# Editing a minibinder against flavodoxin

Target, a bacterial flavodoxin: MKVGIFYGSTTGNTENVANEICGMISGSQVAPIDGAEKADLESCDLLFFGASTWGLGELQDDWADALTMLRSANLKGKKVALFGLGDQETYSGTFVDGIKDIHDAAVEAGATIVGKCSSDGYDFQSSEAFVDDQFLGLPLDEENQSEMTGERIKEWVGQVLEESK

Starting binder: MDELIELLKEAKKKFAGNEKYRELRRKFYELQEDLVKERREEKKQNGEEDQKQIDRDFKRKLKQIQDRFAEELKKLLEEHQ

Here is the predicted structure of the unmutated complex.
């Protein structure tokens, strides 16, 4: 199983999370989504897509630019797990909304979404990424809950690998 | 907050890829993140009793930034009817 981890980040936090996931999965590869081509995505069996949400629900520019490419890829038969960095206190009404845009593009490309999460442990008002009582991927909050990030990633990667069998 | 969120949804549909819109988002993202950093540093430098005042000041300043962002988005939407 070939695992690819693609991230969009200009602040470093999303890249750090992507690298941490890479360290947990032997033989996986990490790359920025900026400059990635659909062949890079199509070569993987399991993909992790990670982004930070611009404060008020806007997707980070690297991912916004990449959405057309992602929609054009053929991801049928492939698994996609999503993670997003946000600030549930400051941007409580748009917490990790950017995950939704990436989710929709991946589904349009034919992917199966794995790694959906409960809202347990989060305190937010609303999120476009919270659908049918689940987050569409893993929310992370380095401003308010940074001490929880390591355990959240560890447990979530285990869940994603199990769901990808 | 609700008005700004609706304006952002409309602008995202109409102006994805528009450079003026991207520069406006970047400007206000940076202002908000500078404010988050300021609050973080003020909380480190002050005692527990000051934390509520620091949070009140943060929320007031954040609202001012977000209200200005909404005004700029309205102008952008009106100019590109």
């Amino acid at each position: 199983m070939k695992v690819g981890i693609f991230y969009g980040s200009t602040t470093g936090n999303t890249e750090n999370v992507a690298n941490e996931i890479c360290g947990m999965i032997s033989g996986s590869q990490v790359a920025p989504i900026d400059g990635a081509e659909k062949a890079d995505l199509e070569s993987c069996d399991l993909l992790f897509f990670g982004a930070s949400t611009w404060g008020l629900g806007e997707l980070q520019d690297d991912w916004a630019d990449a959405l057309t490419m992602l929609r054009s890829a053929n991801l049928k038969g492939k698994k996609v797990a999503l993670f997003g960095l946000g600030d549930q206190e400051t941007y409580s009404g748009t917490f990790v909304d950017g995950i939704k845009d990436i989710h929709d593009a991946a589904v349009e490309a034919g992917a199966t979404i794995v790694g959906k999460c409960s809202s347990d442990g989060y305190d937010f008002q609303s999120s476009e990424a919270f659908v049918d009582d689940q987050f569409l991927g893993l929310p992370l909050d380095e401003e308010n809950q940074s001490e929880m990030t390591g355990e959240r990633i560890k447990e979530w990667v285990g869940q994603v690998l199990e769901e990808s069998k | 907050m609700d008005e700004l969120i609706e304006l952002l949804k409309e602008a995202k549909k109409k102006f994805a890829g528009n450079e003026k819109y991207r520069e406006l988002r970047r400007k206000f993202y940076e202002l908000q993140e500078d404010l988050v950093k300021e609050r973080r540093e003020e909380k480190k430098q002050n005692g527990e009793e000051d934390q509520k005042q620091i949070d009140r000041d943060f929320k007031r300043k954040l609202k001012q930034i977000q209200d200005r962002f909404a005004e700029e988005l309205k102008k952008l939407l009106e100019e590109h009817q």

The binder's three helices meet the target around its loop residues Leu56, Thr90 and Tyr91 and the nearby Trp54. Acidic target residues, including Glu58, Glu89 and Glu143, border this site. All structures and binding effects here are computed, and none has been measured.

Each trial edits the binder and is compared with the baseline, the best design so far.

## Trial 1: Leu8Trp and Tyr21Leu

In helix 1, Leu8 packs against target Leu56. In helix 2, Tyr21 hydrogen-bonds to target Glu58. How does predicted affinity respond to Leu8Trp with Tyr21Leu?

Prediction: It falls, and the baseline stands. The variant has no reliable pose. Tryptophan may be too bulky here, but the two effects cannot be separated.

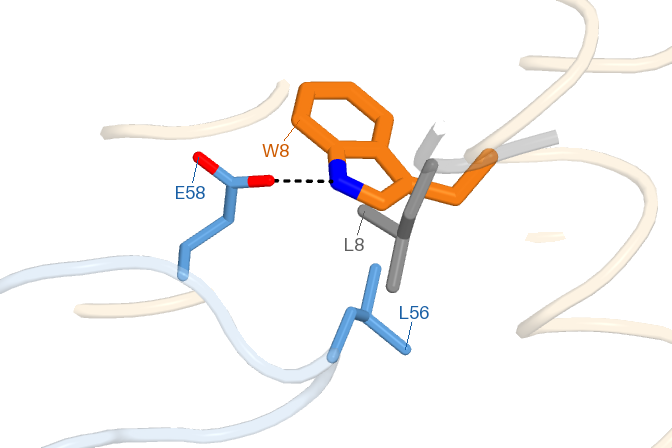
Leu8Trp near target Leu56 and Glu58, with the old side chain gray, the new one orange and target residues blue. The close-ups each come from a single predicted structure, whose polar contacts are dashed; the description keeps to bonds found in a majority of the models.

## Trial 2: Glu33Val and Arg40Tyr

Along helix 2, Glu33 hydrogen-bonds to target Tyr91, and Arg40 forms a salt bridge with target Glu143. Are Glu33Val and Arg40Tyr together expected to enhance or reduce affinity?

Prediction: They reduce it and are dropped. The binder's placement becomes uncertain, perhaps because valine offers no side-chain hydrogen bond and tyrosine no positive charge.

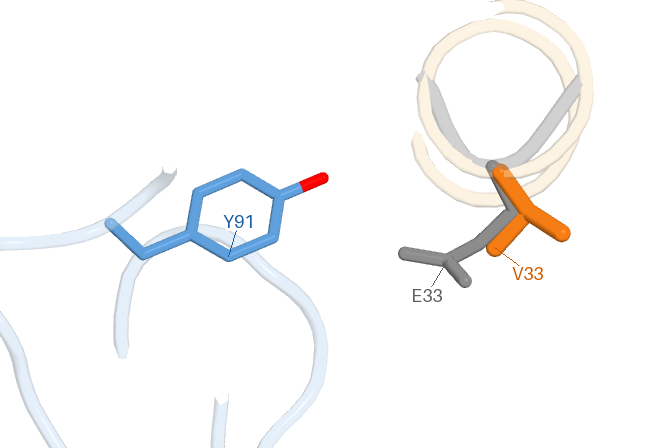
Glu33Val beside target Tyr91, with the variant laid onto the earlier pose.

## Trial 3: Gln32Arg and Arg40Leu

Gln32, in helix 2, rests against target Tyr91, while Arg40 pairs with target Glu143. Consider Gln32Arg with Arg40Leu. Do they raise, lower or preserve binding?

Prediction: They lower it and are discarded. No clear pose emerges. Losing the Arg40 salt bridge is a possible cause shared with trial 2.

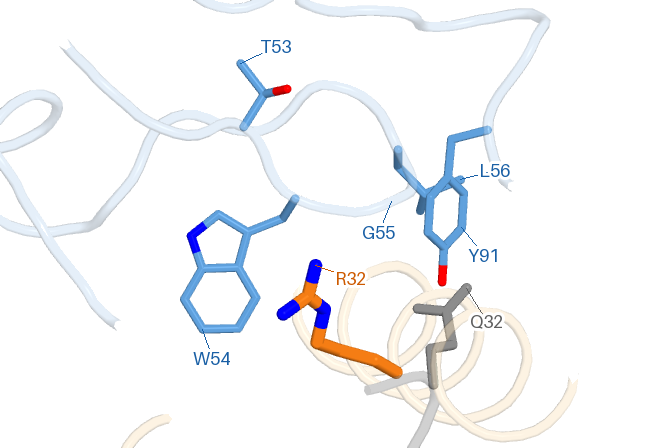
Gln32Arg with target Trp54, Gly55, Leu56 and Tyr91.

## Trial 4: Arg25Ser

Arg25, in helix 2, packs against target Glu58 and forms salt bridges with it and with target Asp61. Is Arg25Ser favourable for binding?

Prediction: Yes, and it enters the baseline. Ser25 only grazes target Glu58, and binder Arg22 and Arg26 lose salt bridges too. However, Tyr29 gains contact with target Gly55, and Met1 with target Gly93 and Gln125. A small side chain may let the helix settle closer, outweighing the lost charge pairs.

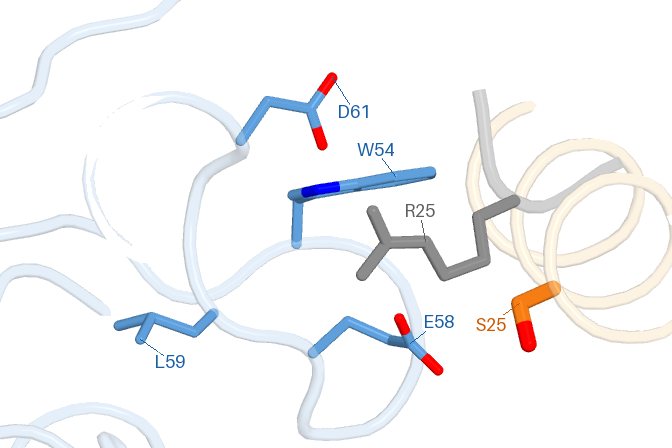
Arg25Ser with target Trp54, Glu58, Leu59 and Asp61.

## Trial 5: Ile5His and Leu62Arg

Ile5, in helix 1, lies against target Gly93, and Leu62, in helix 3, against target Thr90. What change in predicted affinity follows Ile5His with Leu62Arg?

Prediction: It falls sharply, so neither is kept. The model cannot place the binder with confidence. Both edits put polar groups into nonpolar contacts, where shedding water is probably costly.

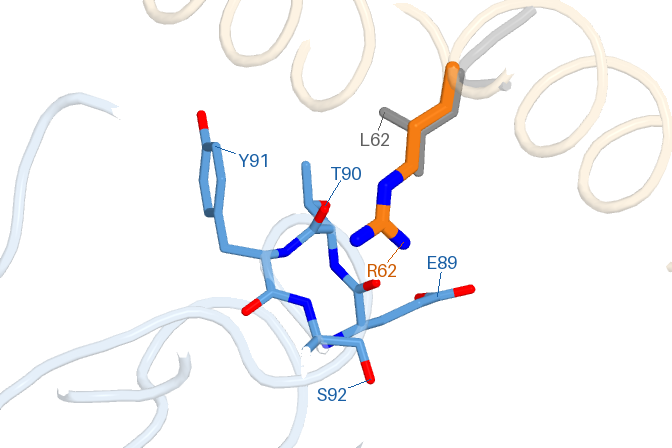
Leu62Arg near target Glu89, Thr90 and Tyr91, overlaid on the earlier pose.

## Trial 6: Arg26Phe and Glu33Arg

In helix 2, Arg26 now just brushes target Trp54, and Glu33 hydrogen-bonds to target Tyr91. Should Arg26Phe with Glu33Arg enhance or reduce affinity?

Prediction: The pair reduces it greatly and is dropped. The pose is unresolved. Arginine cannot accept a hydrogen bond as glutamate does, though Phe26 may also contribute.

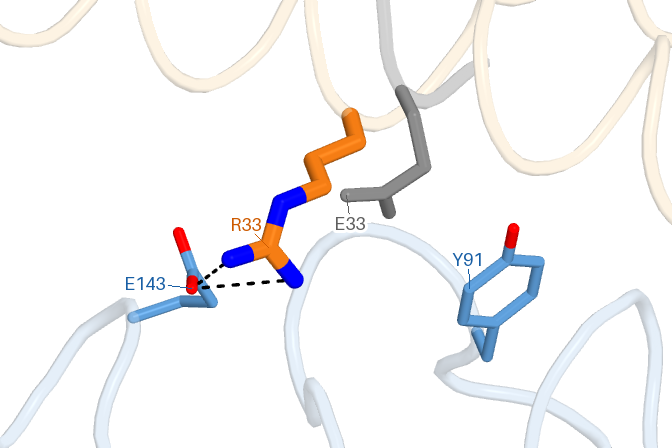
Glu33Arg with target Tyr91 and Glu143.

## Trial 7: Tyr21Phe

Tyr21 both packs against and hydrogen-bonds to target Glu58. Consider Tyr21Phe, which removes the hydroxyl. Does it raise, lower or preserve binding?

Prediction: It roughly preserves it, and the baseline keeps tyrosine. Phe21 makes no steady target contact, so the hydrogen bond apparently adds little.

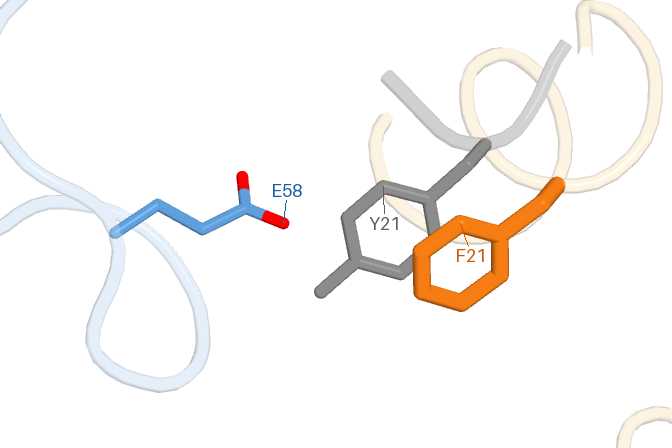
Tyr21Phe beside target Glu58.

## Trial 8: Lys12Glu and Phe58Arg

Lys12, in helix 1, lightly touches target Gly57. Binder Phe58, in helix 3, packs against target Glu89. Is Lys12Glu with Phe58Arg a favourable change?

Prediction: No, it is strongly unfavourable and is discarded. No dependable pose remains. Glu12 may be repelled by the acidic surface, and losing the ring at 58 may disrupt packing.

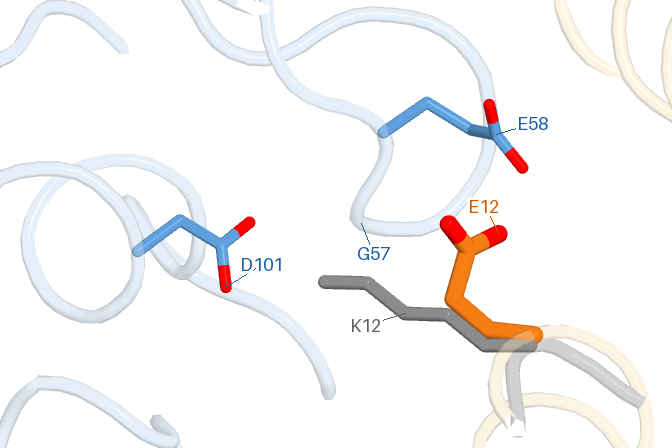
Lys12Glu near target Gly57, Glu58 and Asp101, overlaid on the earlier pose.

## Trial 9: Lys12Arg

Lys12 still makes only glancing contact with target Gly57. What happens to predicted affinity with Lys12Arg?

Prediction: It holds about steady, and lysine stays. Arg12 packs against target Gly57, hydrogen-bonds to its backbone and forms a salt bridge with target Asp97. Binder Met1 and Phe58 lose contacts, which may offset these gains.

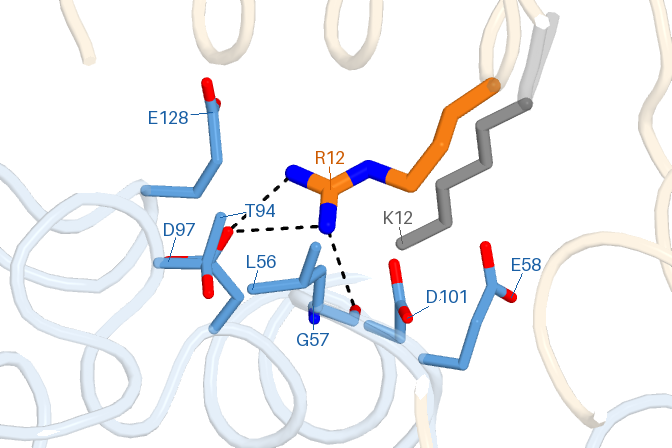
Lys12Arg with target Leu56, Gly57, Asp97 and their neighbours.

## Trial 10: Leu8Ile and Tyr29His

Leu8 touches target Leu56, while Tyr29, in helix 2, packs against target Trp54, Gly55 and Tyr91. Are Leu8Ile and Tyr29His expected to enhance or reduce affinity?

Prediction: They enhance it, and both join the baseline. Ile8 packs against target Thr94. His29 keeps tyrosine's packing partners and adds hydrogen bonds to target Tyr91 and the Gly55 backbone. Binder Ser25 also bonds to the target Leu56 backbone, and Lys12 pairs with target Asp97. A compact polar ring plausibly suits this spot, though Ile8 may share the credit.

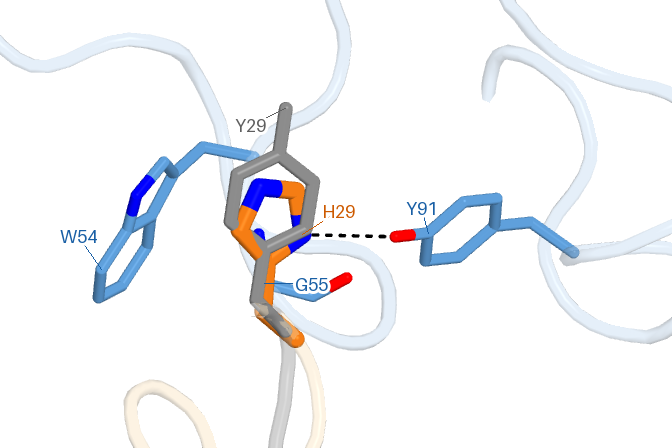
Tyr29His with target Trp54, Gly55 and Tyr91.

## Trial 11: Arg26Met and Gln32Glu

Arg26 packs against target Trp54, and Gln32 against target Thr90 and Tyr91. Consider Arg26Met with Gln32Glu. Is binding raised, lowered or preserved?

Prediction: It is lowered substantially, and the baseline stands. The docking becomes unreliable. Both edits make the binder more negative, which probably suits this acidic target poorly.

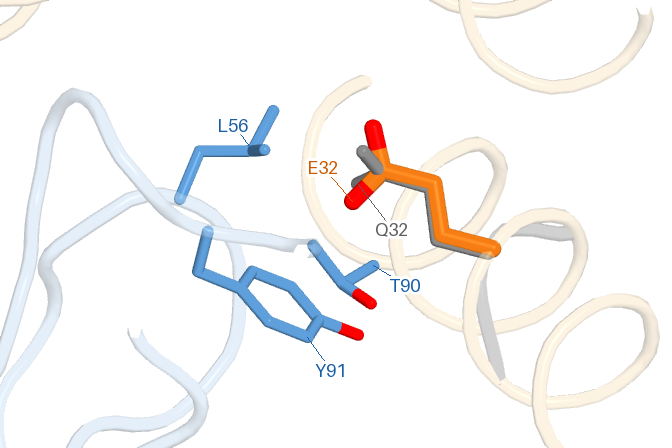
Gln32Glu near target Leu56, Thr90 and Tyr91, overlaid on the earlier pose.

## Trial 12: Arg22Glu, Arg26Gln and Phe58Val

Arg22, in helix 2, has no lasting target contact. Arg26 lies against target Trp54, and binder Phe58 against target Glu89. Are Arg22Glu, Arg26Gln and Phe58Val together favourable for binding?

Prediction: No, they are very unfavourable and all are dropped. No pose is well defined. Lost positive charge and reduced packing at 58 are both plausible causes.

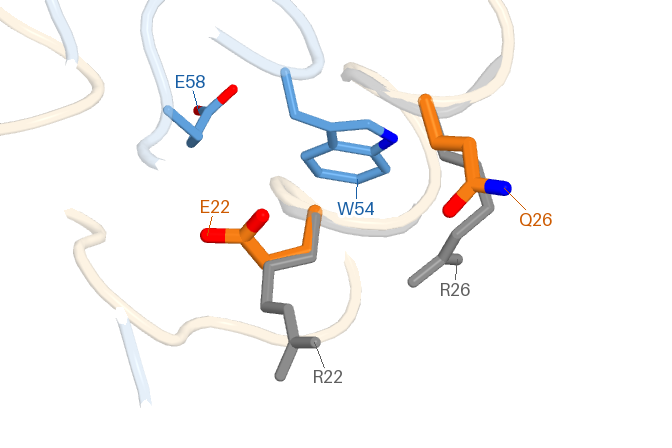
Arg26Gln and Arg22Glu near target Trp54 and Glu58, overlaid on the earlier pose.

## Trial 13: Met1Asn and Tyr21Phe

Met1, at the binder's N-terminus, packs against target Gln125, and Tyr21 still hydrogen-bonds to target Glu58. How does predicted affinity change with Met1Asn and Tyr21Phe?

Prediction: It rises, and both are carried forward. Asn1 makes a backbone hydrogen bond to target Gln125, while Phe21 and binder Ile8 pack against target Leu56. Since Tyr21Phe alone was neutral earlier, Asn1 is the likelier contributor, perhaps because a polar residue suits the chain's end.

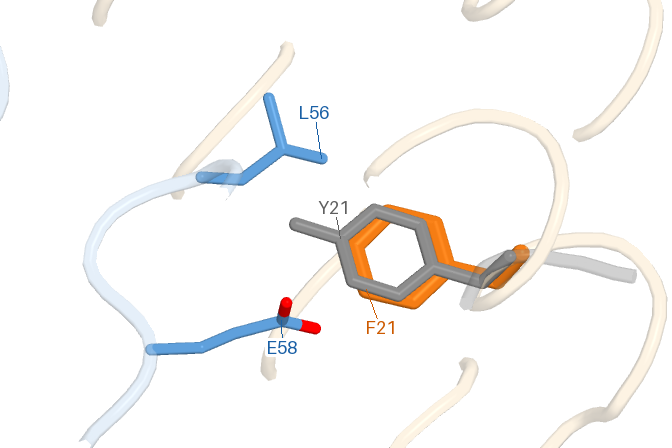
Tyr21Phe with target Leu56 and Glu58.

## Trial 14: Phe21Tyr

Phe21 now rests on target Leu56. Is restoring the hydroxyl with Phe21Tyr expected to enhance or reduce affinity?

Prediction: Neither, so phenylalanine remains. Tyr21 packs against the same leucine. The hydroxyl again seems unimportant, which supports crediting Asn1 in trial 13.

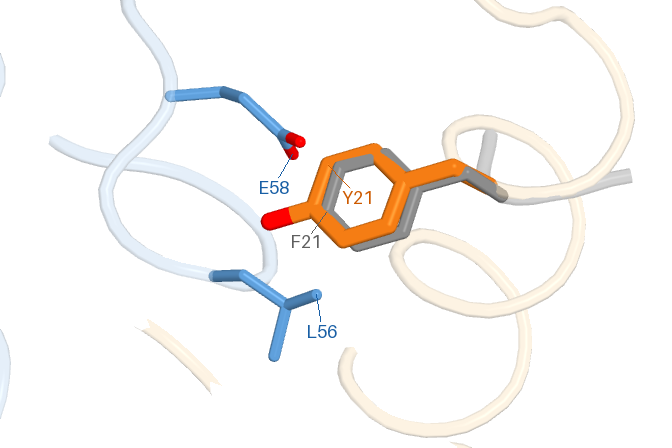
Phe21Tyr with target Leu56 and Glu58.

## Trial 15: His29Glu

His29 packs against target Trp54, Gly55 and Tyr91 and hydrogen-bonds to the latter two. Consider His29Glu. Does it raise, lower or preserve binding?

Prediction: It lowers it greatly, so histidine stays. Glu29 retains only the Gly55 contact, and binder Ser25 loses a hydrogen bond to target Glu58. Tyrosine and histidine both packed here, suggesting that a ring matters. The negative charge may add a further penalty.

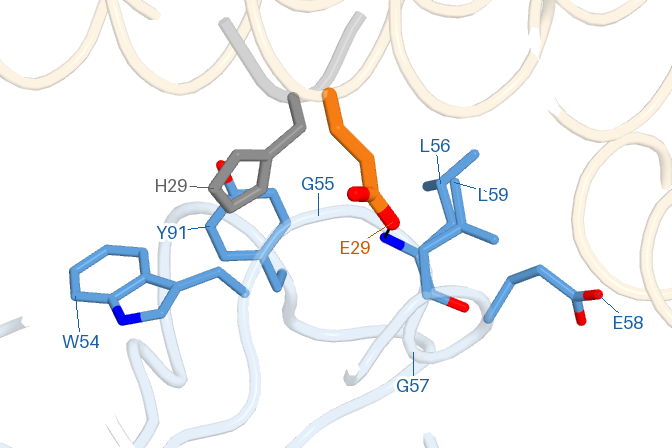
His29Glu with target Trp54, Gly55, Glu58, Tyr91 and their neighbours.

## Trial 16: Lys12Arg, Phe21Leu and Lys37Glu

Lys12 hydrogen-bonds to the target Leu56 backbone and pairs with target Asp97. Phe21 packs against target Leu56, while Lys37, in helix 2, has no steady target contact. Are Lys12Arg, Phe21Leu and Lys37Glu together favourable?

Prediction: Yes, and all three enter the baseline. Arg12 keeps lysine's interactions and adds packing against target Leu56. Leu21 also touches that leucine, and Glu37 stays off the target. Closer packing around Leu56 may help, but Lys12Arg alone was neutral earlier, and no single edit can be credited.

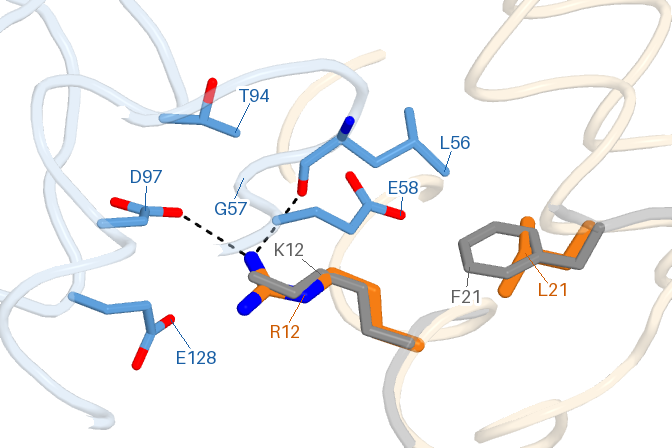
Lys12Arg and Phe21Leu with target Leu56, Glu58, Asp97 and their neighbours.

## Trial 17: Lys9Arg, Leu21Phe and Gln32Arg

Lys9, in helix 1, skims target Ser126 and Glu128. Leu21 packs against target Leu56, and Gln32 against target Thr90 and Tyr91. What do Lys9Arg, Leu21Phe and Gln32Arg do to predicted affinity?

Prediction: It falls, and the baseline stands. Arg9 gains salt bridges to target Asp97 and Glu128, Arg32 gains one to target Asp87, and Phe21 touches target Leu56 and Glu58. Yet binder Asn1, Arg12 and His29 lose hydrogen bonds involving backbone atoms. The longer side chains may shift the binder from its close fit.

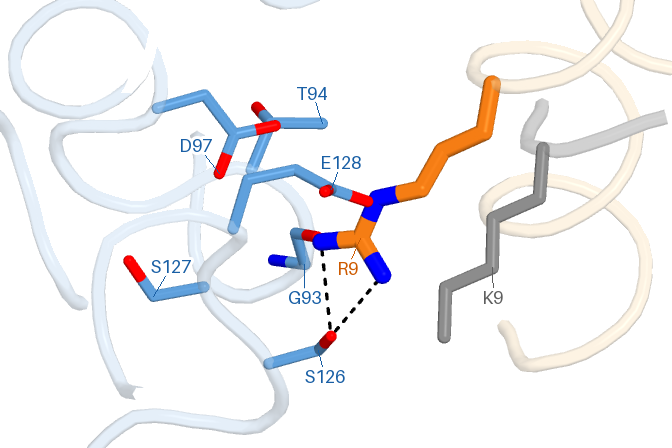
Lys9Arg with target Gly93, Asp97, Ser126 and Glu128.

## What the target wants

The best design comes from trial 16 and is predicted to bind far better than the start, with a confidently modelled interface. It carries Met1Asn, Leu8Ile, Lys12Arg, Tyr21Leu, Arg25Ser, Tyr29His and Lys37Glu.

Final binder: NDELIELIKEARKKFAGNEKLRELSRKFHELQEDLVEERREEKKQNGEEDQKQIDRDFKRKLKQIQDRFAEELKKLLEEHQ

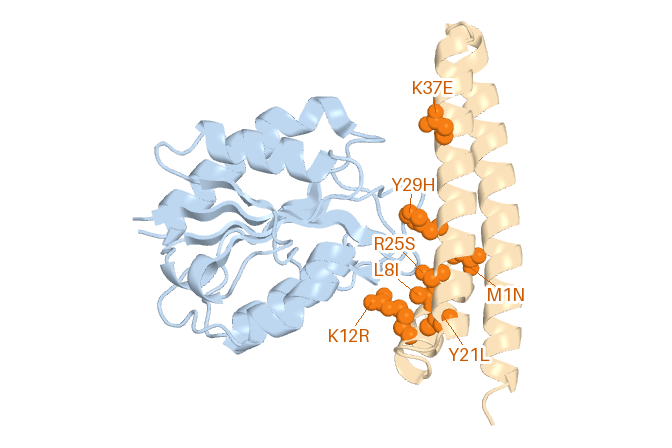
The final complex, with the target pale blue, the binder pale orange and side chains that differ from the start as orange spheres.

The predictions favour a close fit around target Leu56, with nonpolar side chains at binder positions 8, 21 and 69. They favour a small serine at 25 and a histidine at 29, both hydrogen-bonding to the target backbone, with the histidine ring against target Trp54 and Tyr91. Asparagine suits position 1.

Around this centre, the favoured design has positive residues at 12, 39 and 40, facing target Asp97, Glu89 and Glu143. It also keeps Arg26, Gln32, Glu33 and the nonpolar Ile5, Phe58 and Leu62, although these were only ever changed alongside other residues.

The predictions argue against glutamate at 29 and, less certainly, against bulk at 8, acids at 12 or 32, and charges in place of nonpolar contacts. Extra salt bridges are not expected to help when they come at the cost of close backbone contact.